Exploring a nanobody against a BolA family regulator

The target is a bacterial BolA family transcriptional regulator.

Target sequence: MTEHKTQLSRASRIETQLRELFSPVHFVLTDQSSQHAGHAGARPGGETHYHLSMHAAAFQGLSRVARQRLVYDALREEFDTGLHALTLDLKEAAGA

Starting nanobody, numbered sequentially rather than by an antibody scheme: EVQLVESGGGLVQAGGSLRLSCVASGIPIKMLLNAWYRQPPGNERDWVATISGWIGIEADSVKGRFTVSRDNAKNTLYLQMNSLEPEDTATYYCWDFRLKIWGQGTLVTVSS

In silico complex, binder last:
């Protein structure tokens, strides 16, 4: 059986992983790779720079840095395979 | 079906230590975003610690005394509690954010 898992976009993989883990009430992922073409970390084909806005119950009580650490850890494989920059706007669910 | 079952609670003197366990069944714990909460008598549940992947984060009120960890091979989440104080008396609950399930709780009583 042939699966083309590696053909899924990075954005699709990130969205799937984070929705499954955090069950967010707000999720917006923006690909910013074209805005960084020709800079350090850019690659042909893009998929290197993103901004994420996400609201989730797991962030309640966590500092901004702690929230970021949870997200970066969840996406470790994406960073290992070419995600260069991810900026974050992480809020608790009640504060949306 | 997925279940979380806590154990390891009991009566301990101030300054003592306990290690709580939460055994997951029905899903590998490495796929979960887990937390410990505690409910002091007559109060609301308070967040204690969260763990996912390779990082644990403890609440400021217990930082340096409590450590969250997990053992993926045993499918078990741990809370190591050191330098216990009477204020740590509570029922401790295991929680999972992904599946939104609670364990049954384990009572910790810290006597002065």
């Amino acid at each position: 059986m042939t699966e083309h898992k590696t053909q899924l976009s990075r954005a699709s993989r990130i969205e799937t992983q984070l929705r499954e883990l955090f069950s967010p009430v707000h999720f917006v992922l923006t690909d910013q790779s074209s805005q960084h073409a020709g800079h350090a970390g850019a690659r042909p084909g893009g998929e290197t720079h993103y901004h994420l806005s996400m609201h989730a119950a797991a962030f309640q009580g966590l500092s901004r840095v702690a929230r970021q650490r949870l997200v970066y850890d969840a996406l470790r494989e994406e960073f290992d395979t070419g995600l260069h920059a991810l900026t974050l706007d992480l809020k608790e669910a009640a504060g949306a | 079906e997925v279940q979380l079952v806590e154990s390891g609670g009991g009566l301990v003197q101030a300054g003592g230590s306990l290690r709580l366990s939460c055994v997951a069944s029905g899903i590998p714990i490495k796929m979960l975003l887990n937390a410990w909460y505690r409910q002091p008598p007559g109060n609301e549940r308070d967040w204690v610690a969260t763990i996912s992947g390779w990082i644990g984060i403890e609440a400021d009120s217990v930082k340096g005394r409590f450590t969250v960890s997990r053992d993926n091979a045993k499918n078990t989440l741990y809370l190591q509690m050191n330098s216990l104080e009477p204020e740590d008396t509570a029922t401790y609950y295991c929680w999972d954010f992904r599946l939104k399930i609670w364990g049954q709780g384990t009572l910790v009583t810290v006597s002065s």

All structures and binding effects here, however believable, are computed rather than measured.

Q: Nanobody W54 hydrogen-bonds through its backbone to target D73, R98 packs against target L21 and salt-bridges E20, and K100 grazes target S23. What does W54Y + R98H + K100T do?

A: The mutant underperforms the start in silico and has no reliable pose. Losing the salt bridge may contribute, but the replacements cannot be judged separately.

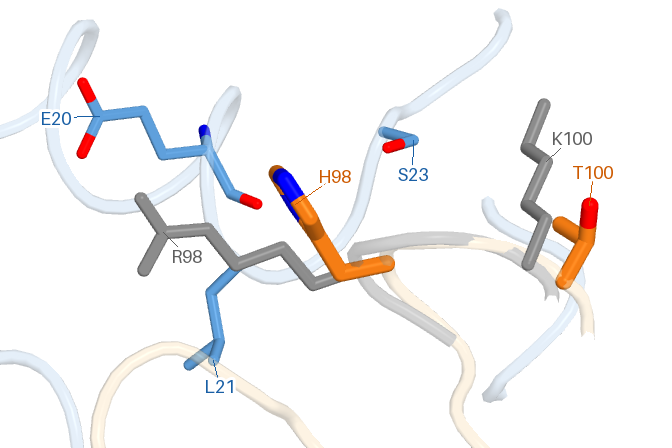
R98H + K100T, with old side chains gray, new ones orange, and target E20, L21 and S23 blue. Only one of the repeated predictions is pictured each time, with dashes for its possible hydrogen bonds; the discussion ignores those that don't recur across predictions.

Q: Nanobody S52 lightly touches target L70 and D73. How does S52L fare?

A: It underperforms badly in silico, with no dependable placement. Leucine is probably too bulky for this spot.

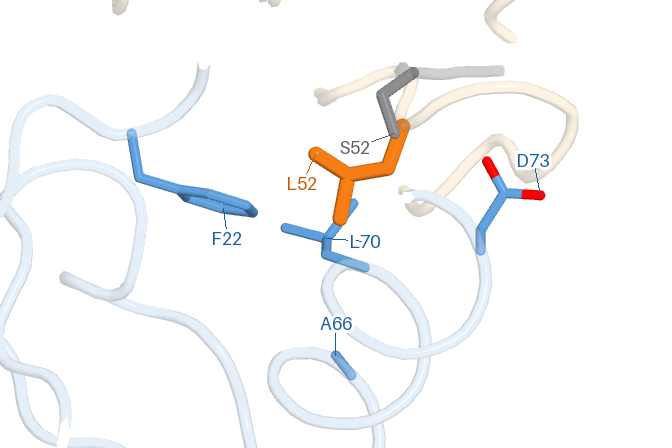
S52L overlaid on the earlier pose, near target L70 and D73.

Q: Nanobody L32 grazes target L21, I55 rests against target R69, L70 and D73, and F97 covers target A57 and A58. What about L32Y + I55K + F97E?

A: In silico, it falls far below the start. Its pose is uncertain, but putting charges into hydrophobic contacts is a plausible cost.

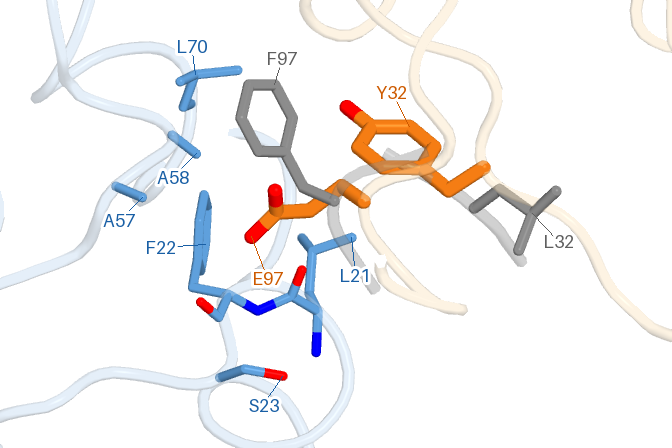
L32Y + F97E near target L21, A57 and A58.

Q: Nanobody S52 skims target L70 and D73, and the backbone of W54 bonds to that aspartate. What follows from S52L + W54R?

A: The pair underperforms in silico and cannot be placed confidently. S52L, harmful alone, is the likelier cause.

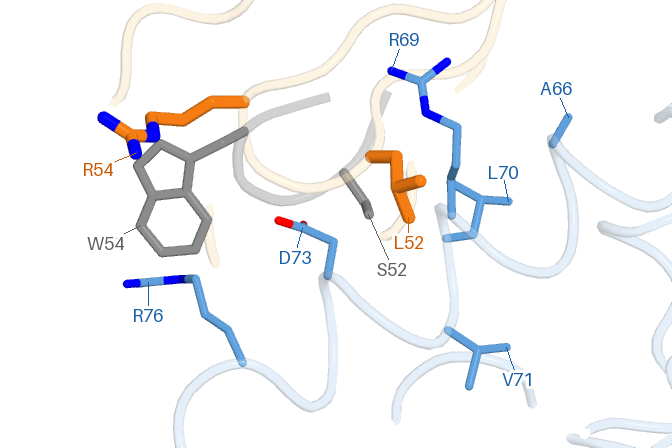
S52L + W54R overlaid on the earlier pose, near target L70, D73 and R76.

Q: Nanobody I57, in CDR2, contacts target L62, A66 and L70. What does I57V do?

A: It outperforms the start in silico and becomes the current lead. Valine meets target A66, R69 and L70. Nanobody S52 now packs against target L70 and hydrogen-bonds to its backbone, while I55 trades packing against target R69 and D73 for a backbone bond to D73. The shorter side chain may let CDR2 settle differently against the helix.

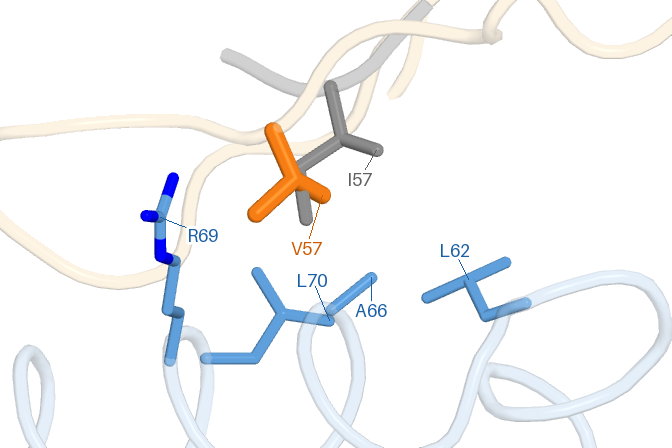
I57V among target L62, A66, R69 and L70.

Q: Nanobody I51 grazes target L70. The backbones of W54 and I55 bond to target D73, and W54 leans on target R76. How does I51A + W54H + I55R compare?

A: It underperforms the current lead in silico. A51 and H54 keep no steady contact, and R55 only brushes target D73. The lost backbone bonds probably matter.

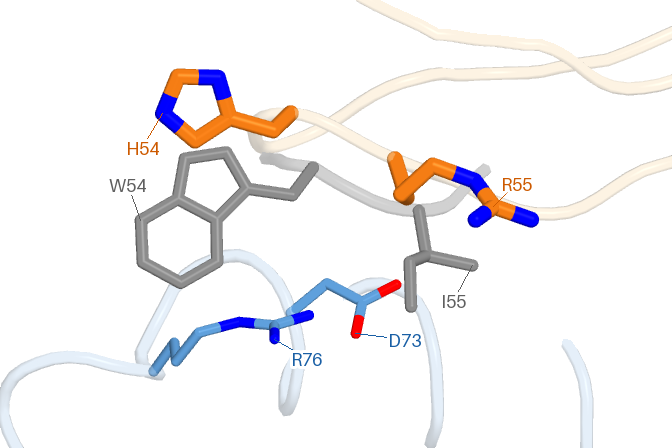
W54H + I55R beside target D73 and R76.

Q: Nanobody G53 and I55 bond through their backbones to target D73, while F97 covers target A57 and A58. What about G53V + I55V + F97Y?

A: It roughly ties in silico, so the current lead stays. The backbone bonds survive, V53 adds packing against target A74, V55 against target R69 and D73, and Y97 covers the same alanines. These extra contacts bring no evident gain.

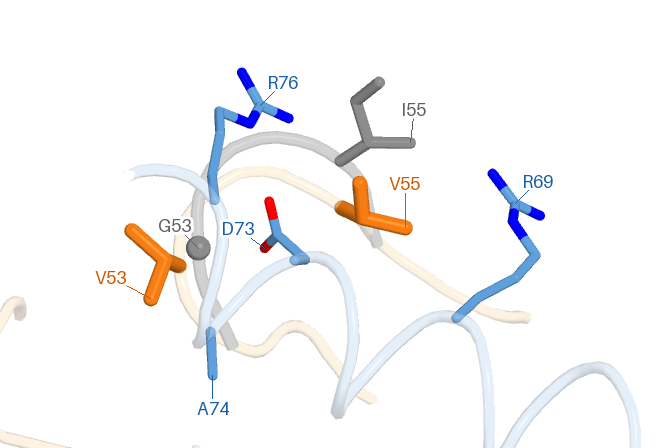
G53V + I55V near target R69, D73 and A74.

Q: Nanobody T50 rests on target L70, I55 bonds to target D73, and F97 meets target A57 and A58. What does T50R + I55N + F97S do?

A: The mutant underperforms by a wide margin in silico. No trustworthy pose emerges; crowding by arginine or lost hydrophobic surface could be responsible.

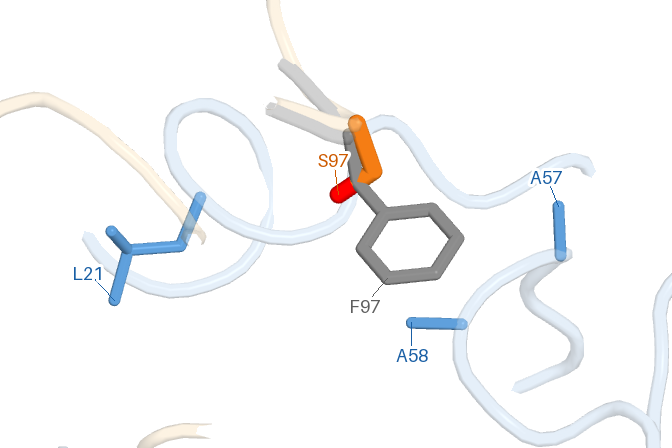
F97S overlaid on the earlier pose, near target A57 and A58.

Q: In the current lead, S52 packs against target L70 and bonds to its backbone. How does S52L fare in this setting?

A: Again it underperforms heavily in silico, without a reliable pose. Leucine adds bulk and lacks serine's hydrogen-bonding hydroxyl, both likely costs.

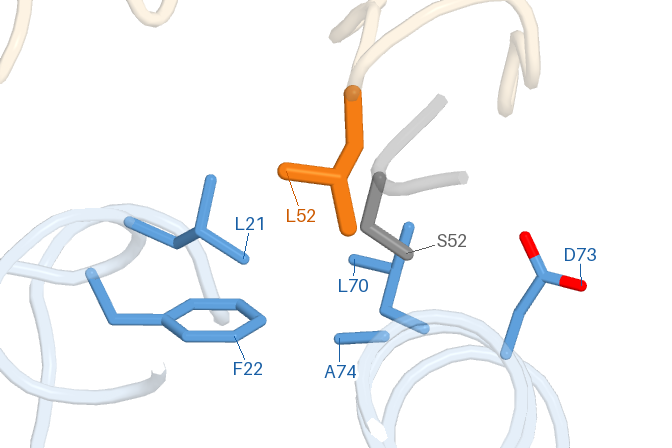
S52L near target L21, L70 and D73.

Q: Nanobody S52 bonds to target L70, V57 meets target A66, R69 and L70, and F97 covers target A57 and A58. What comes of S52W + V57L + F97W?

A: A steep drop follows in silico, and the placement is unresolved. Every side chain grows, so crowding is plausible, especially at position 52.

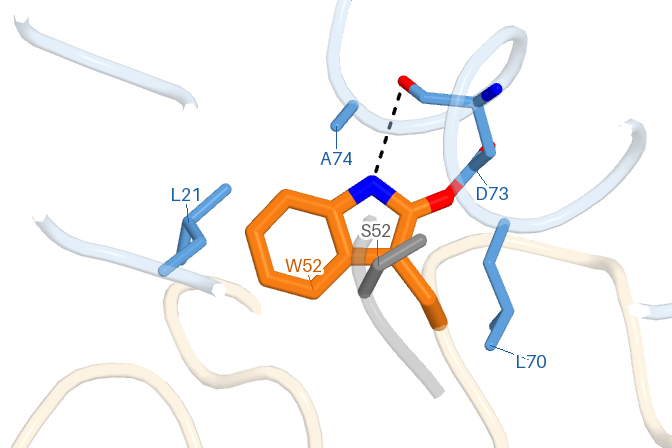
S52W near target L70, D73 and A74.

Q: Nanobody L33 nestles against target L21 and F22, I55 bonds to target D73, and F97 lies over target A57 and A58. What about L33F + I55F + F97L?

A: It greatly underperforms in silico, with no convincing pose. All these positions stay hydrophobic, which suggests that shape matters too.

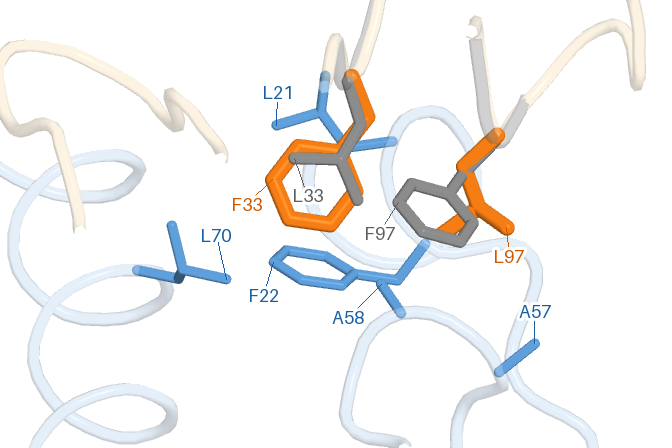
L33F + F97L overlaid on the earlier pose, near target L21, F22 and A58.

Q: Nanobody P28 has no steady contact, W54 meets target D73 and R76, and F97 covers target A57 and A58. How does P28D + W54R + F97N fare?

A: It far outperforms the current lead in silico and takes its place. N97 hydrogen-bonds to the backbone of target F22 and A58. D28 has no steady partner, and R54 lies against target R76 despite their like charges. Framework Y37 gains a bond to the backbone of target Q60 and W47 reaches target G61, while S52 and G53 lose their bonds to the helix. A small polar residue at 97 may let the nanobody reseat, though no replacement is isolated.

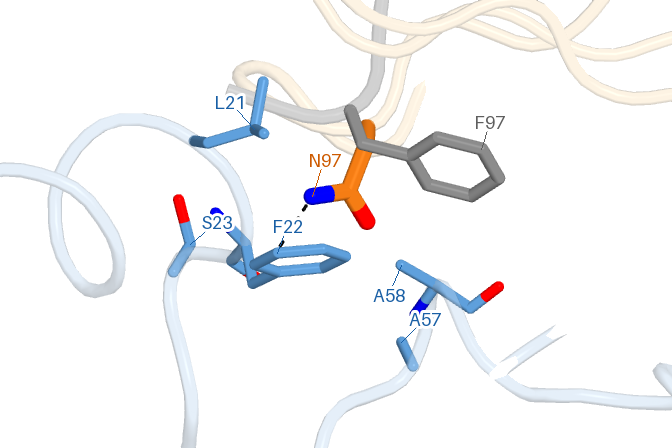
F97N near target F22, A57 and A58.

Q: Nanobody M31 grazes target L21, R54 lies against target R76, and N97 bonds to target F22 and A58. What does M31F + R54I + N97D do?

A: In silico it underperforms sharply and lacks a dependable pose. One possible reason is that aspartate, unlike asparagine, cannot donate side-chain hydrogen bonds to backbone carbonyls.

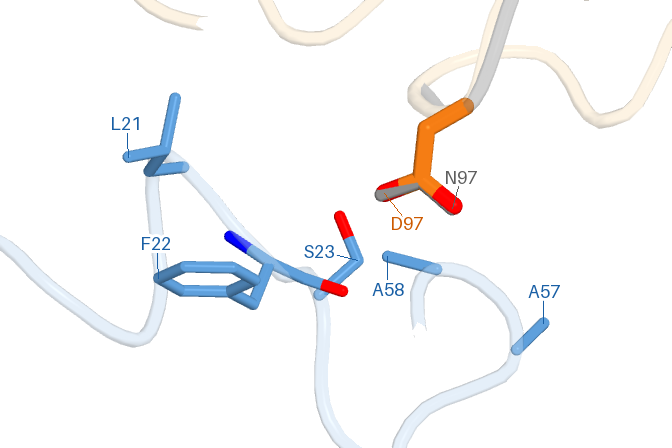
N97D overlaid on the earlier pose, near target F22 and A58.

Q: Nanobody L32 brushes target L21, S52 skims target L21, L70 and D73, and I55 rests on target R69 and D73. What about L32F + S52T + I55R?

A: This mutant underperforms severely in silico. F32 and T52 make only glancing contacts, R55 approaches target R76, and N97 loses target A58 while bonding to L21. More positive charge beside target R76 may be repulsive.

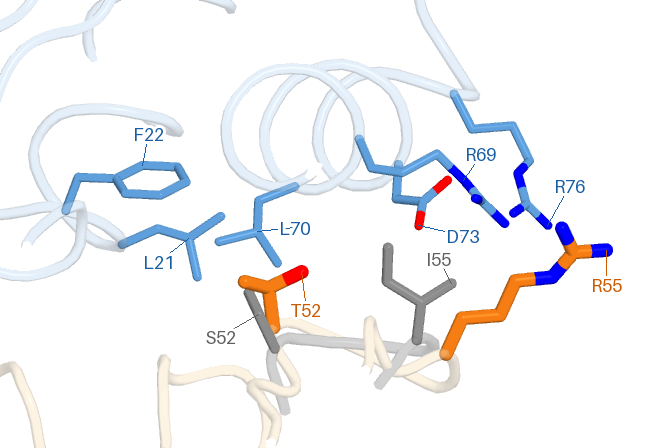
S52T + I55R near target L70, D73 and R76.

Q: Nanobody N97 bonds to target F22 and A58, and K100 rests on target A57. What follows from N97F + K100R?

A: The result is far below the current lead in silico. F97 touches target A58 without the hydrogen bonds, R100 merely grazes target S23, and Y37 loses its bond to target Q60. This supports a role for N97, although K100R may share the blame.

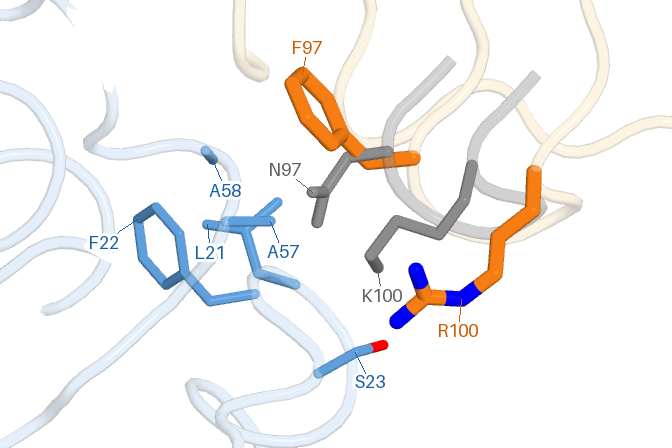
N97F + K100R near target F22, S23 and A58.

Q: Nanobody G53 has no steady contact, and K100 rests on target A57. How does G53L + K100M compare?

A: It outperforms in silico and becomes the current lead. L53 packs against target L21, while M100 only brushes target A57. R54 gains hydrogen bonds and packing with target D73, though N97 loses its bond to target A58. Leucine may steady CDR2 through hydrophobic contact, but its share is unknown.

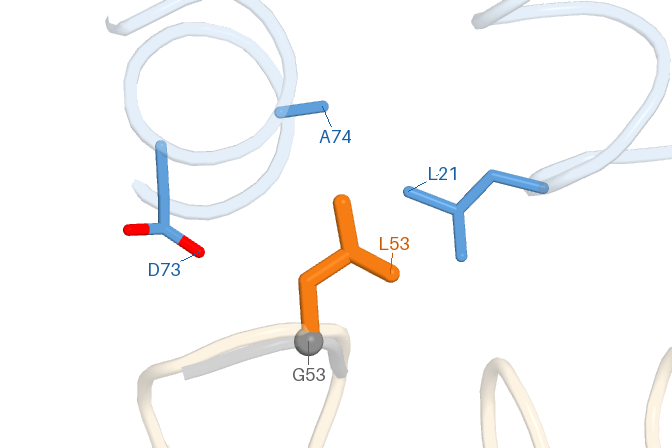
G53L near target L21, D73 and A74.

The best design overall carries P28D + G53L + W54R + I57V + F97N + K100M. It far outperforms the start in silico, with a confidently predicted interface.

Final sequence: EVQLVESGGGLVQAGGSLRLSCVASGIDIKMLLNAWYRQPPGNERDWVATISLRIGVEADSVKGRFTVSRDNAKNTLYLQMNSLEPEDTATYYCWDNRLMIWGQGTLVTVSS

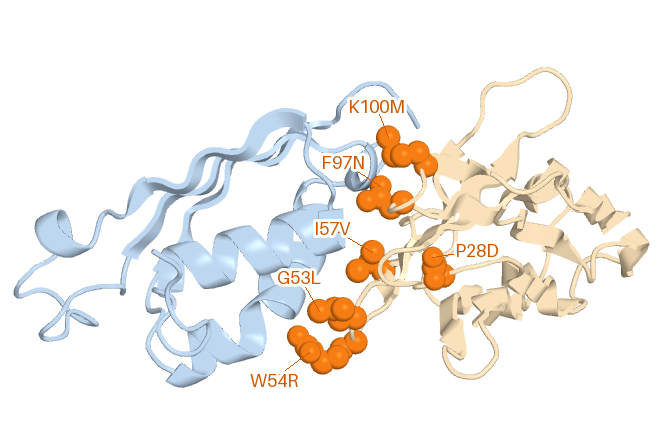
The final complex, with the target pale blue, the nanobody pale orange and the changed side chains as orange spheres.

Against this target, the predictions favor hydrophobic packing edged with hydrogen bonds. Nanobody L33 and L53 cover target L21, with L33 also reaching F22 and A58. The compact T50, I55 and V57 gather around target L70, and valine is preferred to isoleucine at 57. Framework aromatics hold the target loop, Y37 at Q60 and W47 at G61 and L62.

Among polar contacts, they favor designs with a neutral amide at nanobody position 97, bonding to the backbone of target L21 and F22. In the best model, nanobody K30 and R54 also form salt bridges with target E20 and D73, respectively.

The predictions most clearly disfavor leucine at nanobody position 52, where a small serine seems to fit. Positive charge at 55 and negative charge at 97 also look worth avoiding, although that evidence comes only from combined replacements.